# Varying a nanobody against Hfq

The target is the RNA-binding protein Hfq from Acidobacteriota.

Target sequence: MNKPSSGTINIQDPFFYQLRKESKTVHLYLLSGKRLTGVIRRFDRFSVILENHGQEQLVYKHAVASIAPVSAFPDKTQPDEPEI

Starting nanobody, numbered sequentially along the chain: QVQLVESGGGPVEAGGSLRLSCAASGRTSGIYIMAWFRQAPGKEREFLSVLFWSSGSASIADSVKGRFTMSRDPAKITVYLQMNGLKPEDTAVYYCAAGSGISRRGSGWGPAADDWGQGTQVTVSS

Predicted starting complex, target first:
């Protein structure tokens, strides 16, 4: 017997919006096991335009297992990087 | 290697309020999101809220909207869950989670929770 689920949170849209706004380099980990790297330039409900080395490619969201900014994986115990 | 420590749980009477805190330490530079979950006995873990660290914006699940609010302390890596109008069905272990991204959860998306706290018990008596 399935219990009714509580409400959902739309985490996807604000996440993509923030990454595009910040021009963060991200990793897209595909369901195939491959990893794409680039900057999110545009997105809609179904897809993302990822730019890497001046080349844009369309990636369908249904092919993606997870997404993270590259700066989220530093191997150091430092606070957020405040300086450029 | 991020450590998350929840606090602020405990017993409370129905209609009462609690504020949960979650402090992050260690390799916190990789934290992009922080989230609250809860798990009641015999139930699946429920995603309650998420906060995006760079903007400070937060979203909350419809099931607790209007009663629960998520916020942060911008001076340190700490988030809060303000719980008002508590009901016996809010009784659960509340977990803080932190991560760098999002991943698939069933038919949708949720936080890619890389690190979890040990949880804090909230018990709401009738």
């Amino acid at each position: 017997m399935n219990k009714p689920s509580s409400g959902t949170i739309n985490i996807q849209d604000p996440f993509f919006y923030q990454l595009r706004k910040e021009s963060k380099t991200v990793h897209l980990y595909l369901l195939s096991g491959k990893r794409l790297t680039g900057v999110i330039r545009r997105f809609d409900r179904f897809s993302v335009i990822l730019e890497n080395h001046g080349q844009e490619q369309l990636v369908y969201k249904h092919a993606v297992a997870s997404i993270a900014p590259v700066s989220a994986f530093p191997d150091k115990t430092q606070p957020d990087e405040p300086e450029i | 290697q991020v450590q998350l420590v929840e606090s602020g749980g405990g017993p409370v009477e129905a209609g009462g309020s609690l504020r949960l805190s979650c402090a992050a330490s260690g390799r916190t530079s990789g934290i992009y999101i922080m989230a609250w979950f809860r798990q009641a006995p015999g139930k699946e873990r429920e995603f309650l809220s998420v906060l995006f660290w760079s903007s400070g914006s937060a979203s909350i699940a419809d099931s607790v909207k209007g009663r629960f609010t998520m916020s942060r302390d911008p001076a340190k890596i700490t988030v809060y869950l303000q719980m008002n109008g508590l009901k016996p069905e809010d009784t659960a272990v509340y977990y803080c989670a932190a991560g760098s991204g999002i991943s698939r959860r069933g038919s949708g998306w949720g936080p890619a929770a890389d690190d979890w706290g040990q949880g804090t018990q909230v018990t709401v008596s009738s």

All structures and effects described here come from computation, and none was measured in an experiment.

## 1. Arg104Leu + Trp109Gly

This variant ranked worse than the starting design, which remained the template. Both substitutions lay in the nanobody's CDR3 loop. Arg104 had hydrogen-bonded to the backbone of Hfq's Lys61, Val64 and Ala65, while Trp109 had packed against Hfq's Gln12, Val64 and Ala65. The variant yielded no reliable pose. Changing two large side chains on the same patch may have left the loop too little support.

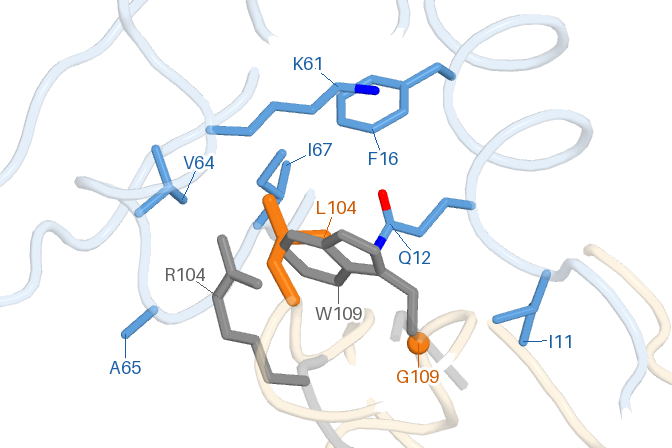
Arg104Leu + Trp109Gly near Hfq's Gln12, Lys61, Val64 and Ala65, with old side chains in gray, new ones in orange and target residues in blue. Each close-up shows one of several predicted models, with close polar atoms joined by dashes; some don't hold up in repeat predictions, and the text doesn't count them.

## 2. Trp109Phe + Gly110Leu

The ranking was essentially unchanged, and the template was kept. The smaller ring of Phe109 still lay against the target's Gln12 and Val64 but no longer packed on Ala65. Leu110 only grazed the target's Ile11, as the glycine had, and the binder's Ser103 lost its packing on Hfq's Ser66. This stretch of CDR3 seemed to tolerate some change in size.

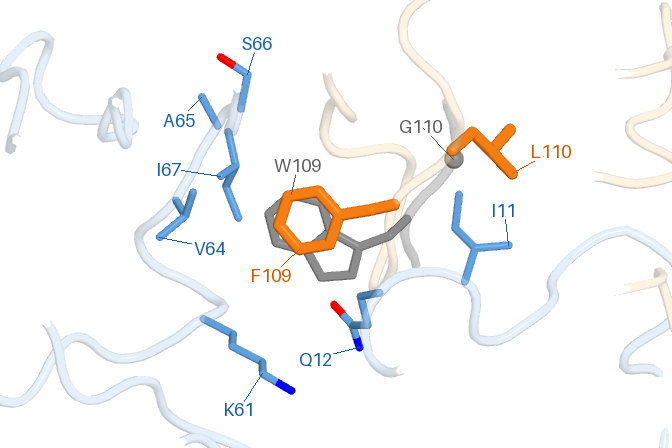
Trp109Phe + Gly110Leu beside Hfq's Ile11, Gln12, Val64 and Ala65.

## 3. Ile102Leu + Gly110Leu

The pair was predicted to bind far worse and was dropped. Ile102, in CDR3, had sat among the target's hydrophobic Ile11, Phe15 and Ile67, sharing a backbone hydrogen bond with Ile67. The variant could not be placed with confidence. Since Leu110 had been tolerated in variant 2, suspicion fell on position 102. Leucine is as large as isoleucine but branches farther from the backbone, which may fit this site poorly.

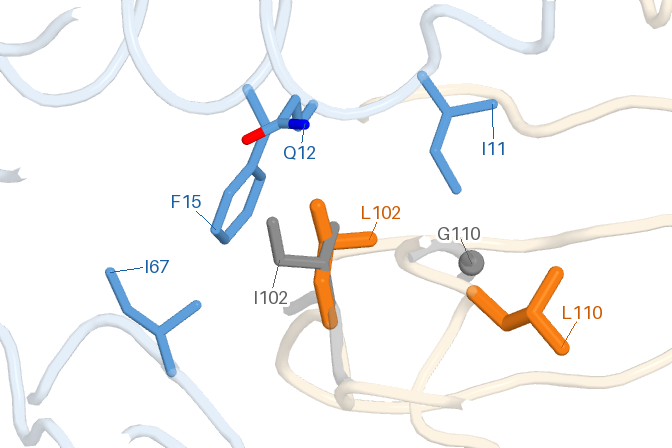
Ile102Leu + Gly110Leu with Hfq's Ile11, Gln12, Phe15 and Ile67.

## 4. Arg105Gln + Asp114Gly

The modelled interface improved, and this variant became the template. Neither CDR3 position touched the target consistently, before or after, so their own contacts do not explain the gain.

The nanobody did settle differently. Its Ile33 now packed on Hfq's Phe15, and its Ser59 on Hfq's Pro14, both helical residues. Meanwhile the binder's Ala61, Ser63 and Pro111 gave up packing on the target's Ile9, Ser6 and Ile11, respectively. Removing two charges and adding a flexible glycine may have altered how the loop sat.

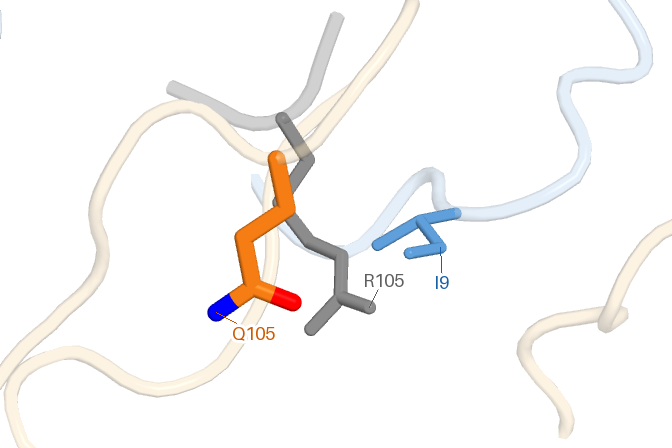
Arg105Gln, shown with Hfq's Ile9.

## 5. Ser29Tyr + Arg104Leu

This variant ranked far better and took over as the template. In CDR1, Tyr29 only brushed the target's Ala72 and Phe73, little more than the serine had done.

The larger change in contacts came at position 104. Arginine had hydrogen-bonded to the backbone of Hfq's Lys61, His62 and Val64. Leucine instead packed against Hfq's Gln12, Phe16 and Val64, keeping the backbone hydrogen bond with Ala65. As the pose shifted, the binder's Gln105 came to pack on the target's Leu31 and hydrogen-bond to the backbone of Val64. The binder's Ser103 and Trp109 lost their packing on Hfq's Ser66 and Val64, respectively.

Covering a largely hydrophobic patch is a plausible source of the gain, though Tyr29 may have contributed. Leu104 had also appeared in variant 1, so its value probably depended on the surrounding residues.

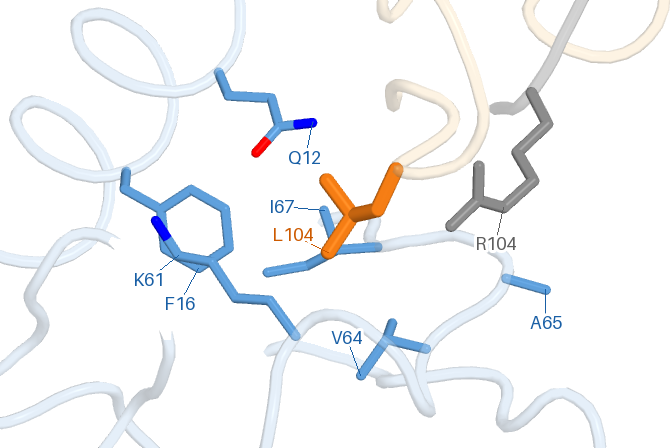
Arg104Leu near Hfq's Gln12, Phe16, Val64 and Ala65, with the old binder laid onto the new pose.

## 6. Ile33Leu + Leu104Arg

These substitutions were predicted to destabilize the complex and were not retained. In CDR1, Leu33 lost the packing that isoleucine had made on the target's Phe15. Arg104 recovered its hydrogen bonds to the backbone of Hfq's Lys61, His62 and Val64, but no longer packed on Gln12 or Phe16.

The pose moved, restoring packing by the binder's Ser103 and Trp109 while pulling its Gln105 away from Hfq's Leu31 and Val64. The extra hydrogen bonds apparently did not make up for the lost contacts, although either substitution could be responsible.

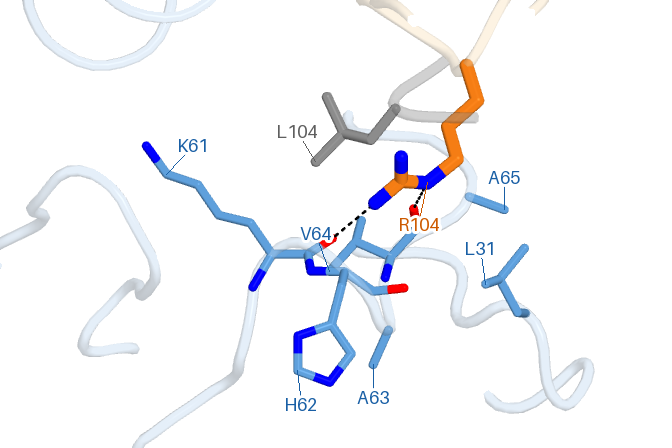
Leu104Arg near Hfq's Leu31, Lys61, His62 and Val64, with the old binder laid onto the new pose.

## 7. Tyr32Ser + Ser103Phe

The variant ranked far below the template and was discarded. Tyr32, in CDR1, had packed against the target's Phe15, Leu19, Lys24, Pro69 and Ala72 and hydrogen-bonded to Glu22. Serine keeps a hydroxyl but has neither the ring nor the reach. In CDR3, Ser103 had only skimmed Hfq's Ala65 and Ser66, where a phenylalanine might crowd the strand. No dependable pose emerged to distinguish these explanations.

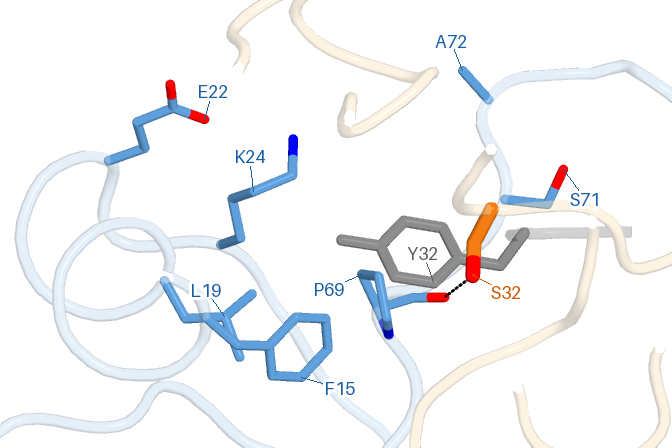
Tyr32Ser among Hfq's Phe15, Leu19, Glu22, Lys24 and Pro69.

## 8. Gln105Trp + Gly108Val

The modelled interface deteriorated sharply, so the template stood. Gln105 had packed on the target's Leu31 and hydrogen-bonded to the backbone of Val64, and Gly108 had lightly touched Hfq's Ile11. The pose shifted, and neither replacement made lasting contact. Tryptophan may have been too bulky, or valine may have blocked a loop conformation available to glycine.

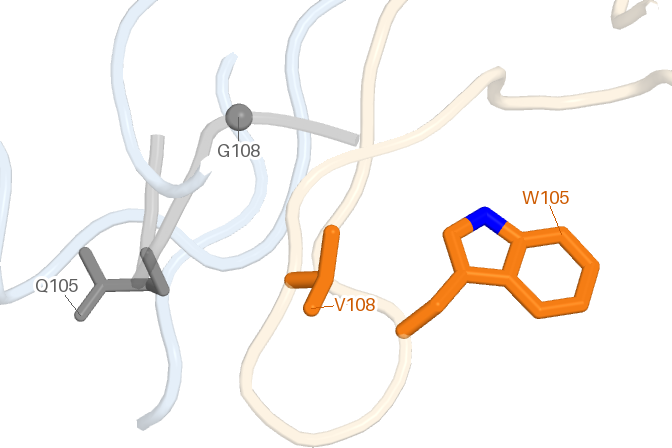
Gln105Trp + Gly108Val, with the old binder laid onto the new pose and no target residue close enough to be drawn.

## 9. Tyr29Trp + Gly101Ser

Predicted binding was far worse, and neither substitution was carried forward. Tyr29 had made only glancing contact with the target's Ala72 and Phe73. Gly101, in CDR3, had lain lightly against Hfq's Phe15, Ile67 and Ala68. The variant's pose was uncertain, leaving the cause open. One possibility is that even a small side chain at 101 disturbs the close approach of the neighbouring Ile102.

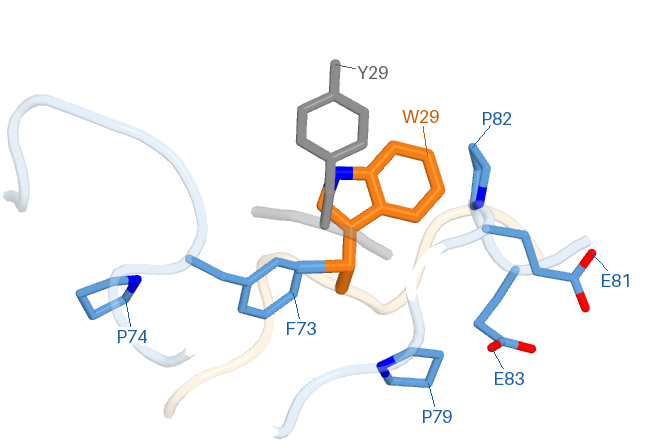
Tyr29Trp near Hfq's Phe73, Pro74 and Pro79.

## 10. Phe52Gly + Leu104Gln

This combination ranked far worse and left the template in place. Phe52, in CDR2, had covered the target's Pro14, Phe15 and Gln18, whereas glycine scarcely reached Gln18 and Glu22. Gln104 behaved much like arginine, hydrogen-bonding to the backbone of Hfq's Lys61 and Val64 while giving up leucine's packing.

In the shifted pose, the binder's Ile102 also lost its packing on Hfq's Ile11, and its Ser55 lost a hydrogen bond to Hfq's Gln18. Stripping hydrophobic surface from two sites at once probably accounts for the drop.

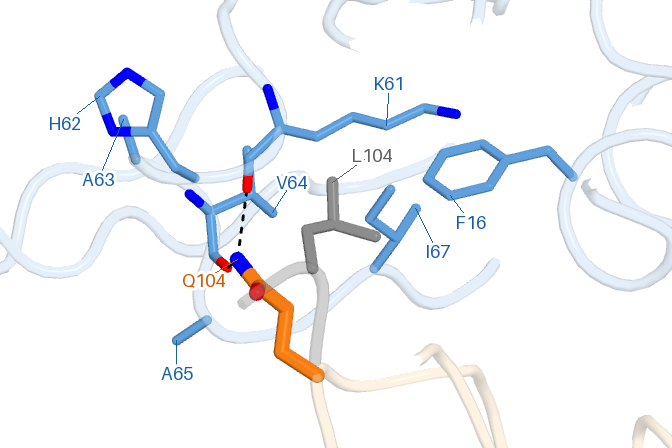
Leu104Gln beside Hfq's Phe16, Lys61, Val64 and Ala65.

## 11. Ile31Val + Ser100Thr

The variant was predicted to bind worse and was set aside. In CDR1, Val31 still brushed the target's Ala72 but no longer Phe73. In CDR3, Thr100 stayed near Hfq's Ala68 and Pro69 but lost serine's light contact with Phe15. The binder's Tyr32 also stopped packing on Hfq's Lys24. These small losses explain the result only in part, and may reflect a disturbance around that tyrosine.

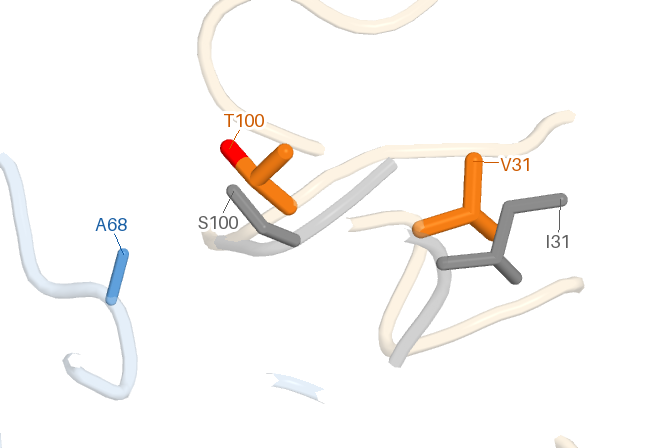
Ile31Val + Ser100Thr, shown with Hfq's Ala68.

## 12. Phe52Ile + Ser55His

These CDR2 substitutions were predicted to destabilize the complex greatly, and the template was unchanged. Ile52 packed on the target's Gln18 but not on Pro14 or Phe15. His55 lost serine's hydrogen bond to Hfq's Gln18 and only grazed Glu22 and Lys24, while the binder's Ser54 lost its hydrogen bond to Hfq's Glu22. This helix face seemed to suit a flat ring accompanied by small polar side chains.

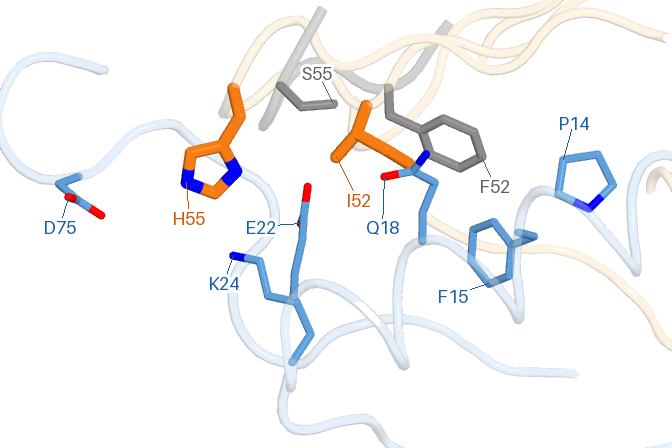
Phe52Ile + Ser55His against Hfq's Pro14, Phe15, Gln18 and Glu22.

## 13. Phe52Tyr + Gly101Phe

The pair ranked far worse and was not adopted. With no trustworthy pose, its contacts could not be read. Tyrosine adds only a hydroxyl to the ring that had packed on Hfq's Pro14, Phe15 and Gln18. Phenylalanine at 101 adds a whole ring where glycine had skimmed Hfq's Phe15, Ile67 and Ala68. Crowding at 101 would fit variant 9 as well, but neither variant isolated it.

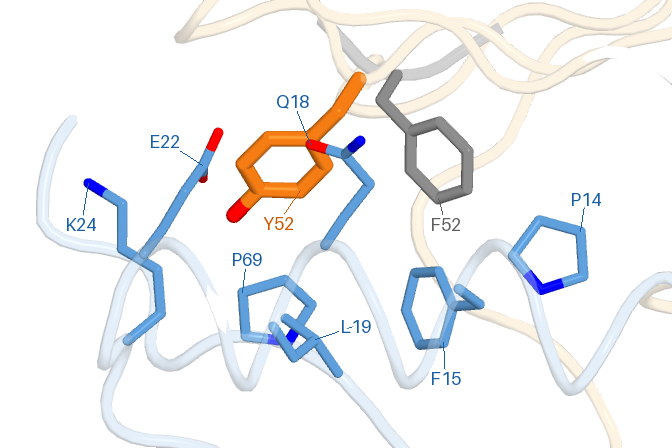
Phe52Tyr near Hfq's Pro14, Phe15, Gln18 and Leu19.

## 14. Thr28Val + Tyr32Ser

The modelled interface deteriorated greatly, and both CDR1 substitutions were dropped. Val28 just reached the target's Phe73, where threonine had made no consistent contact. Ser32 packed only on Hfq's Pro69, losing the rest of tyrosine's packing and its hydrogen bond to Glu22.

The nanobody shifted, with its Phe52 leaving Hfq's Pro14 for Leu19 and Pro69, and its Ser54 switching from Hfq's Glu22 to Lys24. Together with variant 7, this suggested that Tyr32 helps hold the pose.

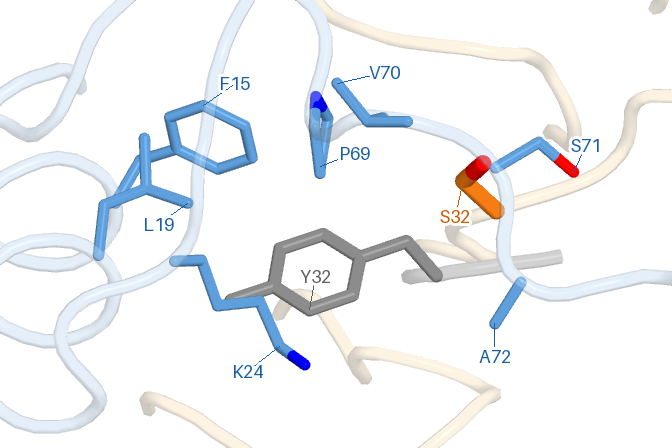
Tyr32Ser with Hfq's Phe15, Leu19, Lys24 and Pro69.

## 15. Ile102Leu + Gln105Pro

This variant was predicted to bind far worse, so the template stayed. Leu102 kept its backbone hydrogen bond with the target's Ile67 and still packed on Ile11, Gln12 and Phe15, but no longer on Ile67 itself. In the altered pose, Pro105 lay against Hfq's Val64 and Ala65, without glutamine's packing on Leu31 or its hydrogen bond to Val64. Proline cannot donate a hydrogen bond and stiffens the loop, so it may share responsibility with the leucine.

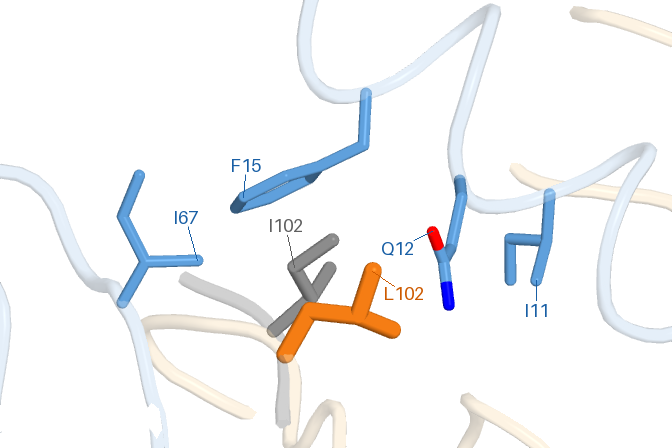
Ile102Leu among Hfq's Ile11, Gln12, Phe15 and Ile67.

## 16. Trp109Gly + Gly110Ile

The variant ranked better and became the template. By this stage Trp109 had packed only on the target's Ile11. Gly109 barely reached Hfq's Ile11 and Gln12, and Ile110 gained just a light contact with Ile11.

The clearer gains were elsewhere. The binder's Gly108 formed backbone hydrogen bonds with Hfq's Ile11 and Gln12, and its framework residue Asp62 hydrogen-bonded to the backbone of Hfq's Thr8, although its Phe47 stopped packing on Hfq's Ile9. Moving the bulk along the loop may have let the backbone approach the target. In variant 1, Trp109Gly had removed a more extensively packed tryptophan, which could help explain the different outcome.

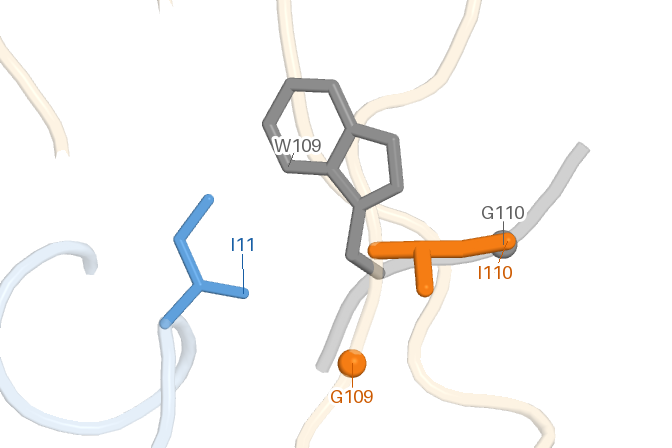
Trp109Gly + Gly110Ile beside Hfq's Ile11, with the old binder laid onto the new pose.

## What Hfq wants from a binder

Variant 16 was the best design overall, ranking far better than the start with a confidently predicted interface. It carried Ser29Tyr + Arg104Leu + Arg105Gln + Trp109Gly + Gly110Ile + Asp114Gly.

Final sequence: QVQLVESGGGPVEAGGSLRLSCAASGRTYGIYIMAWFRQAPGKEREFLSVLFWSSGSASIADSVKGRFTMSRDPAKITVYLQMNGLKPEDTAVYYCAAGSGISLQGSGGIPAAGDWGQGTQVTVSS

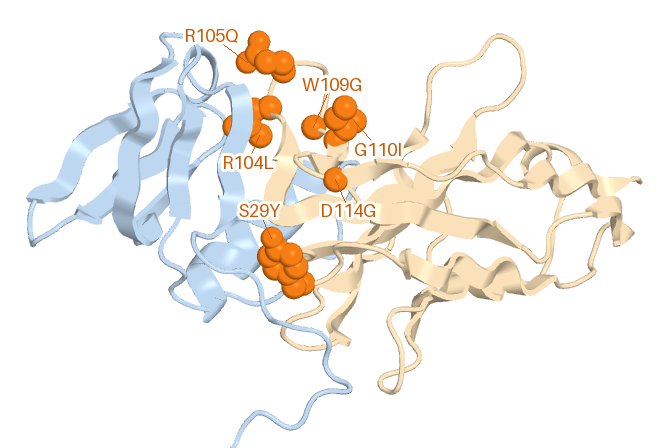
The final complex, with Hfq in pale blue, the nanobody in pale orange and the side chains that differ from the start as orange spheres.

Because the substitutions came in pairs, preferences at single positions remain inferences. On the target's helix, the predictions favor aromatic cover: Tyr32 against Hfq's Phe15, Leu19 and Pro69, and Phe52 against Hfq's Pro14, Phe15 and Gln18. The binder's Ile33 adds packing on Phe15, while its Tyr32 and Ser54 hydrogen-bond to Hfq's Glu22.

In CDR3, they favor well-fitted aliphatic side chains backed by main-chain hydrogen bonds. Ile102 sits among Hfq's Ile11, Phe15 and Ile67, and Leu104 against Hfq's Gln12, Phe16 and Val64, with their backbones bonded to the target's strand at Ile67 and Ala65. The binder's polar Gln105 reaches Hfq's Leu31 and Val64, and glycines at 108 and 109 appear to let the final loop lie close to Hfq's Ile11 and Gln12.

The predictions disfavor losing the rings at binder positions 32 or 52, placing leucine at 102, or putting polar side chains at 104 once leucine has settled there. They also argue against tryptophan or proline at 105 and, more tentatively, against added bulk at 101, 103 or 108.